Nanobody designs against a Bacteriovoracales DUF4174 domain-containing protein

The surface covered by this nanobody lies toward the C-terminal end of its target, a DUF4174 domain-containing protein from Bacteriovoracales. It takes in a glycine-containing loop, a short strand and a helical stretch. All structures and binding effects here are computed estimates, and it would take experiments to confirm them.

Target sequence: MNSVILFSFLISGMLFSGEFRVIQCDETYHNLQSKVLKKNKFLAKDLKLQLQLKKEIQGCQLIGLDGGVKASSKKIFKLETLEALINSMPMRQAELREQGQNN

Starting nanobody: QVQLVESGGGSVQAGGSLRLSCAASGNVSSIKIMGWFRQGPGKEREGVASINTKFGFEYYTDSVKGRFTISQDNAKNTIYLQMNSLKPEDTAMYFCAGSKSPDDLRVRPGSWDYWGRGTQVTVSS

In silico complex, binder last:
Amino acid sequence: MNSVILFSFLISGMLFSGEFRVIQCDETYHNLQSKVLKKNKFLAKDLKLQLQLKKEIQGCQLIGLDGGVKASSKKIFKLETLEALINSMPMRQAELREQGQNN
Amino acid sequence: QVQLVESGGGSVQAGGSLRLSCAASGNVSSIKIMGWFRQGPGKEREGVASINTKFGFEYYTDSVKGRFTISQDNAKNTIYLQMNSLKPEDTAMYFCAGSKSPDDLRVRPGSWDYWGRGTQVTVSS
């Protein structure tokens, strides 16, 4: 198999990374952010949010479905702020349209 | 249809501070992210900091974290860069930029729609 083809296939493996929006938090804020998400598990699940520890950053950041950094905070994110930001994005608009069609 | 005008550049000794301003005019409602880039002697243009104009989320490249602060005054359609603890390696032409897309706060030059002419910052040891 050609190495170039394999490389391109691995980049296309963004299908896995594109399934969830990832909140990355440092050691200081990871547990606090987790509590915020658990307080409203339904909304966190609807927004496809997952939490990840990332020791190399300060505070938290939001990684979108396309892998872009959508937000950064010196502390944690409020869930309502994440909802407003995510709902303003085209990929979220497409998700909501698909959900309406399937229901 | 957007104009970005930087100001506040100049010369300072290492350890000093400067504050840059960038005023936006024209179709400013089209700008979703604003930010600062810089280009040092013999180097490629690199990102410094950015801010989402609606939600106020900030992003900083690692080399300036803790020393530089981006901020905005939406009433004046202006962003600022407060630069503290300046080092000779911060010497560069600093450019204001704007993006129509809110999709990525990371400051990669190829994805930005509007650019200012730049303001020179020189830090002597």

Residues are numbered sequentially along each chain, without an antibody numbering scheme. Every edit is in the nanobody and is made on the baseline, the best design so far. The first baseline is the starting sequence, which has no reliably modelled position on the target.

Design 1 makes F57W+D103E+R106K, enlarging an aromatic side chain in CDR2 and swapping charged ones in CDR3. None of the old residues has contacts that can be trusted. Predicted affinity is lower, and the baseline stays. The placement remains uncertain, so there is no interface to explain the drop.

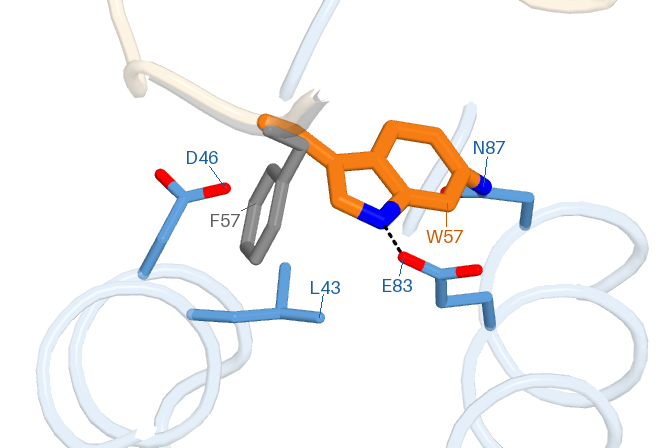
F57W with target Leu43, Asp46, Glu83 and Asn87, the old binder overlaid on the new pose; the old side chain is gray, the new one orange and the target's residues blue. Only one of the repeated predictions is pictured each time, with dashes for its possible hydrogen bonds; only those that persist from model to model count as bonds in the text.

Design 2 makes E58D+R108L+S111R, in CDR2 and CDR3, again at positions with no known partners. Predicted affinity is higher, and this becomes the baseline. The nanobody now takes a definite position, with the backbone of its Asp58 hydrogen bonding to target Ser72. Its Leu108 and Arg111 make no lasting contact. They may influence the shape of CDR3, but no edit can be credited alone.

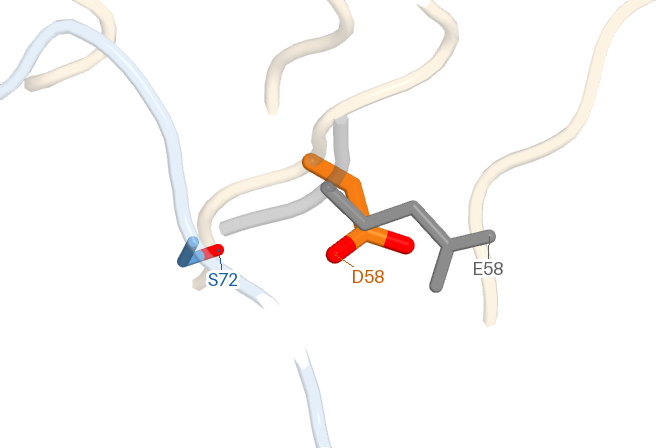
E58D beside target Ser72.

Design 3 makes F57L+D103E+L105Y. Binder Phe57 rests against target Ala71, Phe77, Thr81 and Leu85. Binder Asp103 forms a salt bridge and a backbone hydrogen bond with target Lys70, but lies near the like-charged Asp66. Binder Leu105 pairs backbones with target Val69 and leans on Lys70 and Ala71. Predicted affinity is far lower. No dependable pose survives, perhaps because leucine covers the nonpolar patch less well than a ring, or because tyrosine crowds the strand.

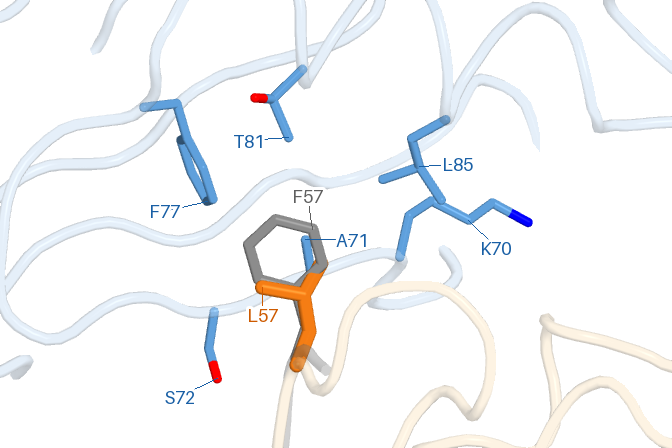
F57L overlaid on the baseline pose, with target Ala71, Phe77, Thr81 and Leu85.

Design 4 makes V28T+T53V+D58E. Binder Val28, in CDR1, and Thr53, in CDR2, sit clear of the target, while Asp58 has its backbone bond to target Ser72. Predicted affinity is about unchanged, and the baseline is kept. Glu58 makes the same bond, the other new residues stay clear, and binder Tyr59 gains contact with target Val69. Since Glu58 works here, the gain in design 2 may owe more to its CDR3 edits.

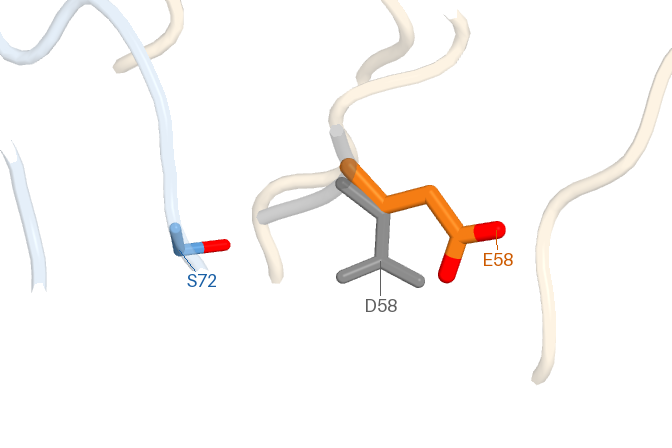
D58E next to target Ser72.

Design 5 makes D103I alone, removing the acid that pairs with target Lys70 and sits near Asp66. Predicted affinity is higher, and the edit is carried forward. Ile103 keeps the backbone bond to Lys70 and adds contact with target Pro90. Nonpolar packing and relief of charge repulsion apparently outweigh the lost salt bridge.

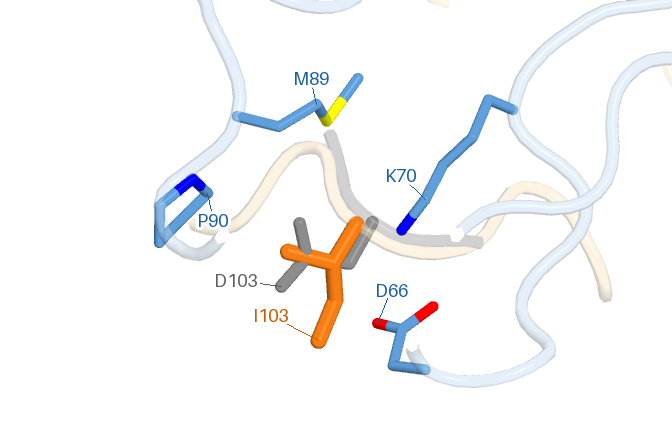
D103I among target Asp66, Lys70, Met89 and Pro90.

Design 6 makes D58E+I103D+P109E. Binder Asp58 bonds to target Ser72, Ile103 touches Lys70 and Pro90, and Pro109 in CDR3 has no regular partner. Predicted affinity falls a long way, and the model cannot place the nanobody reliably. Restoring Asp103 presumably costs something, but design 4 holds a pose with both Glu58 and Asp103, so losing the stiff proline is also a suspect.

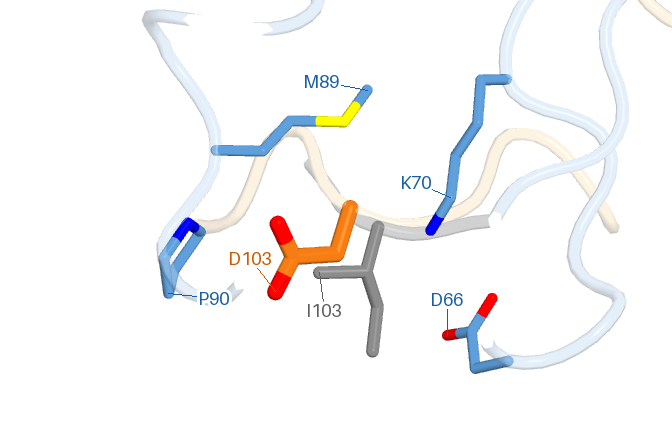
I103D with target Asp66, Lys70, Met89 and Pro90.

Design 7 makes F57I+D58P+I103V, changing the ring on the target's Phe77 and Leu85 patch, the residue bonded to Ser72 and the side chain on Pro90. The result is much lower predicted affinity, with no trustworthy pose. Both aliphatic replacements offer less surface, and proline has no backbone NH to donate. Any of these could be responsible.

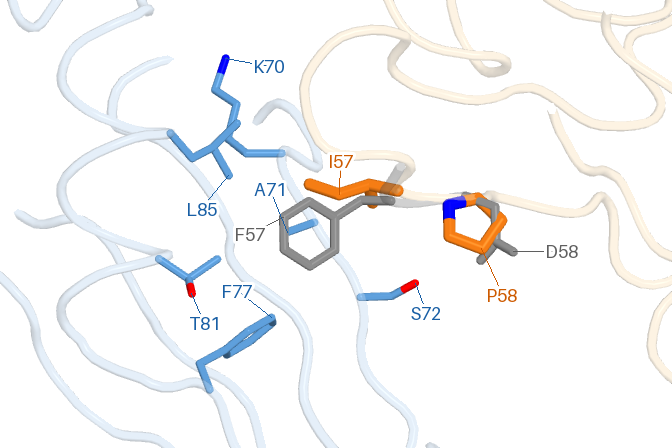
F57I and D58P overlaid on the baseline pose, with target Ala71, Ser72, Phe77 and Leu85.

Design 8 makes Y59W+P102S+I103F. In the baseline, binder Tyr59 lies on target Val69, Pro102 on Met89 and Pro90, and Ile103 on Pro90. Predicted affinity is far lower, and the placement becomes uncertain. Serine gives up proline's rigidity and nonpolar surface, while the larger rings may not fit.

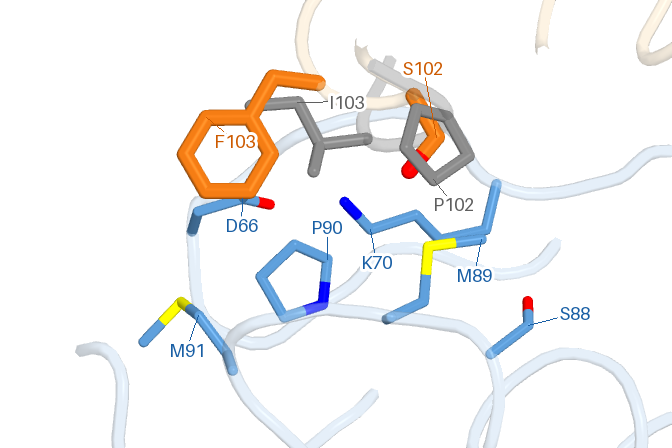
I103F and P102S overlaid on the baseline pose, with target Lys70, Met89 and Pro90.

Design 9 makes only D58N, trading an acid for an amide of similar shape where the binder's backbone meets target Ser72. Predicted affinity drops sharply, and the pose is no longer dependable. The contacts do not explain this, since asparagine has the same backbone. With both aspartate and glutamate tolerated, the negative charge may matter.

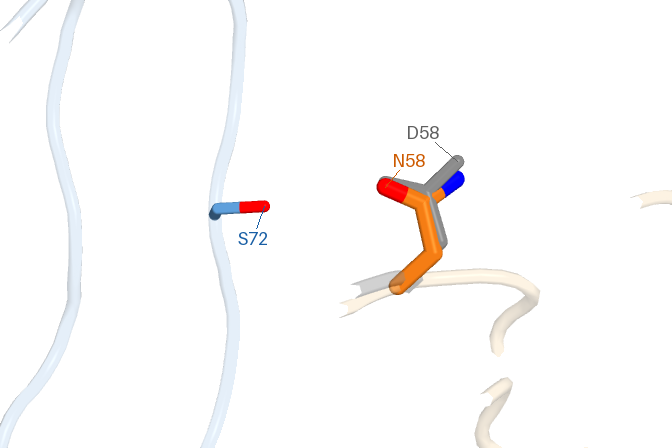
D58N overlaid on the baseline pose, with target Ser72.

Design 10 makes only L105R. The binder's leucine pairs its backbone with target Val69 and rests against Lys70. Predicted affinity is much lower, with no settled position for the nanobody. Arginine would bring a positive charge close to that lysine and replace a compact nonpolar group, which may unsettle the backbone pairing.

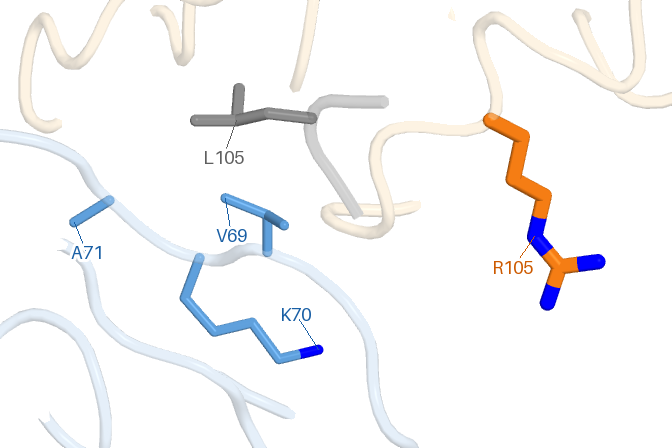
L105R overlaid on the baseline pose, with target Val69, Lys70 and Ala71.

Design 11 makes F57V+D104P+L105A. Binder Phe57 covers the target's nonpolar patch, Asp104 lies against Gly68 and hydrogen bonds to the Val69 backbone, and Leu105 runs along Val69 and Lys70. Predicted affinity ends up far lower, and no reliable pose emerges. Valine and alanine probably leave gaps, and proline cannot supply the acid's hydrogen bond.

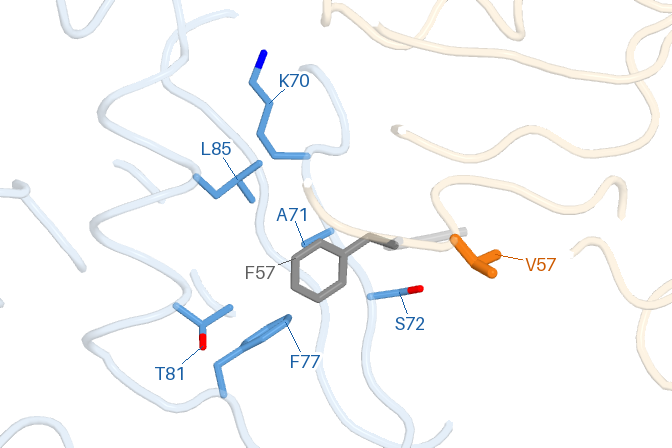
F57V overlaid on the baseline pose, with target Ala71, Phe77, Thr81 and Leu85.

Design 12 makes Y59W+P102W+L105D, at binder positions that touch target Val69, the Met89 and Pro90 pair, and Lys70, respectively. Again predicted affinity is far lower and the placement is unresolved. The tryptophans may be too bulky. An acid near Lys70 looks attractive on paper, but it does not rescue this combination.

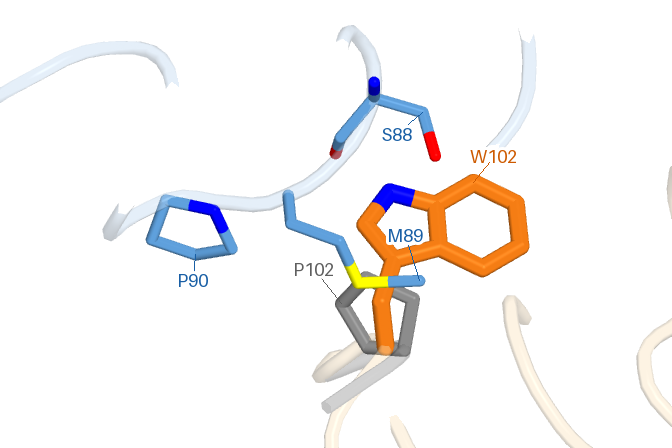
P102W overlaid on the baseline pose, with target Ser88, Met89 and Pro90.

Design 13 makes D104A alone, trimming the binder side chain that meets target Gly68 and the Val69 backbone. This gives much lower predicted affinity and no credible pose. Alanine has neither the reach nor the hydrogen bond acceptors of aspartate, so the acid probably helps fasten CDR3 to the target's loop.

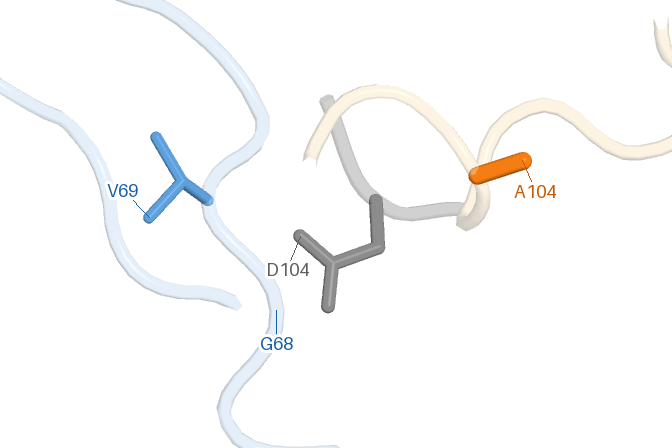
D104A overlaid on the baseline pose, with target Gly68 and Val69.

Design 14 makes D104E alone, lengthening the same acid beside target Gly68 and Val69. Predicted affinity is higher, and this is the new baseline. Glu104 keeps the same contacts, so they do not account for the gain. The extra methylene may let the carboxylate settle more comfortably.

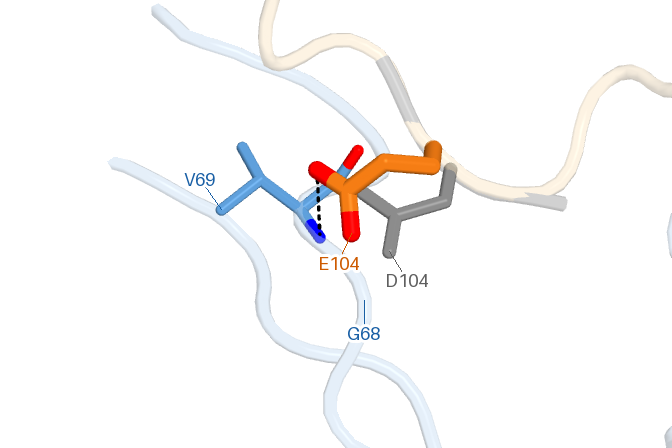
D104E beside target Gly68 and Val69.

Design 15 makes N52I+D58H+Y59W, all in CDR2. In this baseline, binder Asn52 only grazes target Leu85, Asp58 just brushes Ser72, and Tyr59 lies on Val69. Predicted affinity is far lower, and the pose is lost. Removing the charge at position 58 echoes design 9. Every design with Trp59 has also fared badly, though always alongside other edits.

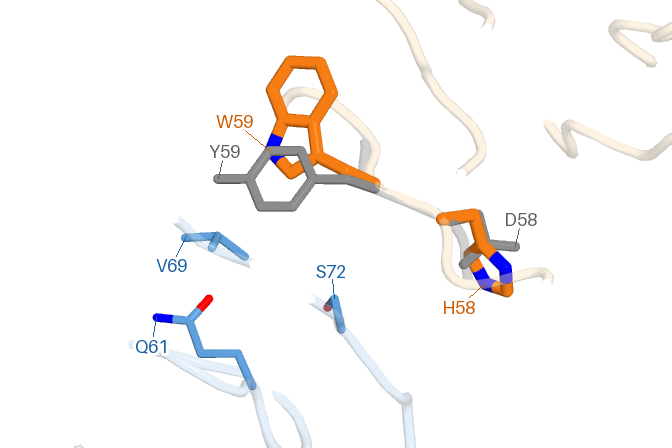
Y59W and D58H overlaid on the baseline pose, with target Gln61, Val69 and Ser72.

Design 16 makes F55G+Y59S+E104H. Binder Phe55 sits on Ala84, Leu85 and Ser88 of the target's helix, Tyr59 on Val69, and Glu104 against Gly68 and the Val69 backbone. Predicted affinity falls steeply, leaving no firm placement. Stripping aromatic rings from CDR2 probably removes much of its packing, and the acid in CDR3 goes at the same time.

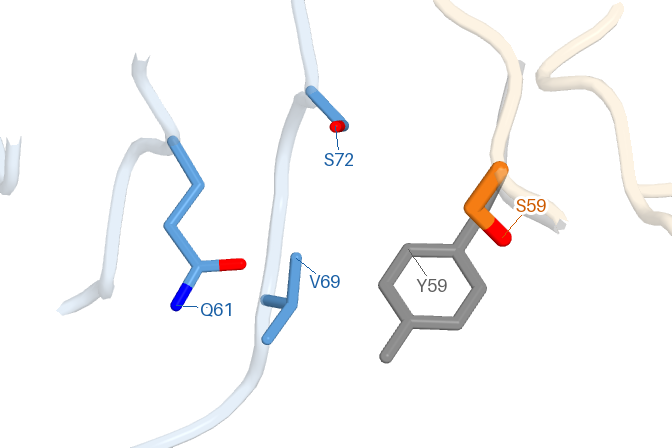
Y59S overlaid on the baseline pose, with target Gln61, Val69 and Ser72.

Design 17 makes F55T+I103T+R106M. Binder Phe55 covers the target's helix and Ile103 touches Pro90, while Arg106 lies on Val69 and hydrogen bonds to the Gly67 backbone. Predicted affinity is much lower, and the nanobody's position is uncertain. The threonines put smaller, more polar groups at nonpolar contacts, and methionine cannot donate arginine's hydrogen bond. Each could contribute.

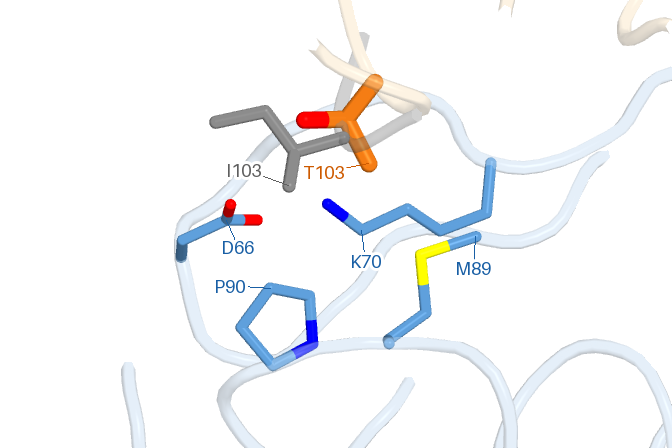
I103T overlaid on the baseline pose, with target Asp66, Lys70, Met89 and Pro90.

Design 18 makes D58E+V107P+W112Y. Binder Asp58 has only a glancing contact with target Ser72, and Val107 and Trp112 in CDR3 have no steady partners. Predicted affinity is higher, and all three edits are kept. Glu58 still just brushes Ser72, and Pro107 and Tyr112 stay off the target, so the contacts offer no explanation. A better organized CDR3 is one possibility.

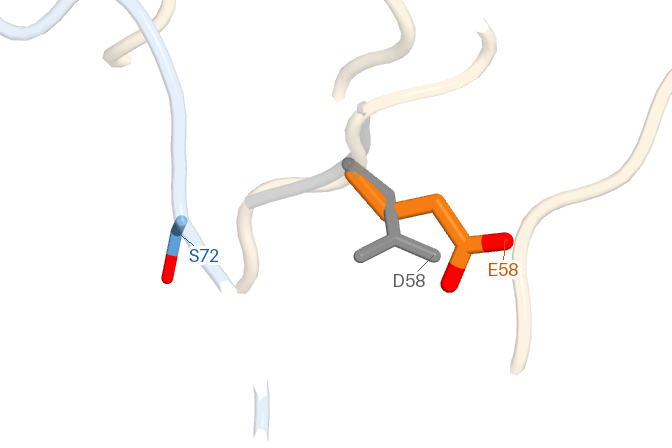
D58E with target Ser72.

Design 18 is the best overall, with a confidently modelled interface and far higher predicted affinity than the start. It carries D103I+D104E+V107P+R108L+S111R+W112Y, and position 58 is back to its original glutamate.

Final nanobody: QVQLVESGGGSVQAGGSLRLSCAASGNVSSIKIMGWFRQGPGKEREGVASINTKFGFEYYTDSVKGRFTISQDNAKNTIYLQMNSLKPEDTAMYFCAGSKSPIELRPLPGRYDYWGRGTQVTVSS

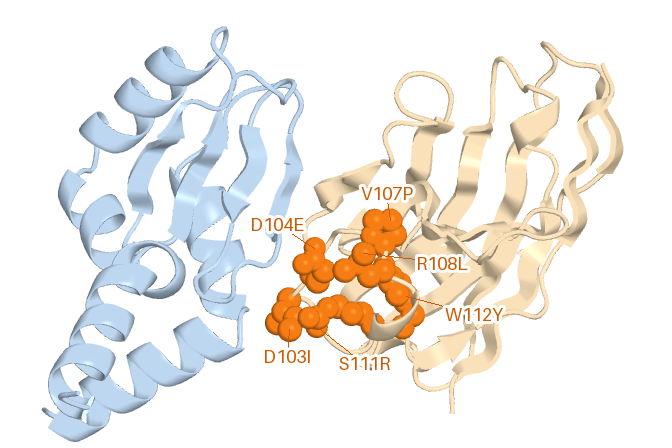
The whole final complex, with the target pale blue, the binder pale orange and the side chains that differ from the start as orange spheres.

For this target, the predictions favor aromatic cover from CDR2. Binder Phe55 lies on target Ala84, Leu85 and Ser88, Phe57 on Ala71, Phe77, Thr81 and Leu85, and Tyr59 on Val69. Designs that shrink or enlarge these rings all have lower predicted affinity, although none tests such an edit alone. Binder position 58 appears to need an acid of either length, despite its light contact.

From CDR3, the predictions favor a stretch that follows the target's loop and strand. Binder Pro102 meets target Met89, and Ile103 packs against Pro90 while its backbone bonds to Lys70. Position 104 needs an acid beside target Gly68, preferably glutamate, although its hydrogen bond to Val69 is absent from the final model. Binder Leu105 pairs backbones with target Val69 and covers Val69, Lys70 and Ala71, while Arg106 also rests on Val69.

The clearest things to avoid in the binder, each shown by a single edit, are asparagine at 58, alanine at 104 and arginine at 105. Aspartate at 103 is also less favored than isoleucine, despite its salt bridge. Positions 107 to 112 deserve care as well, since designs that edit them shift predicted affinity in both directions without the edited residues there making steady contact with the target.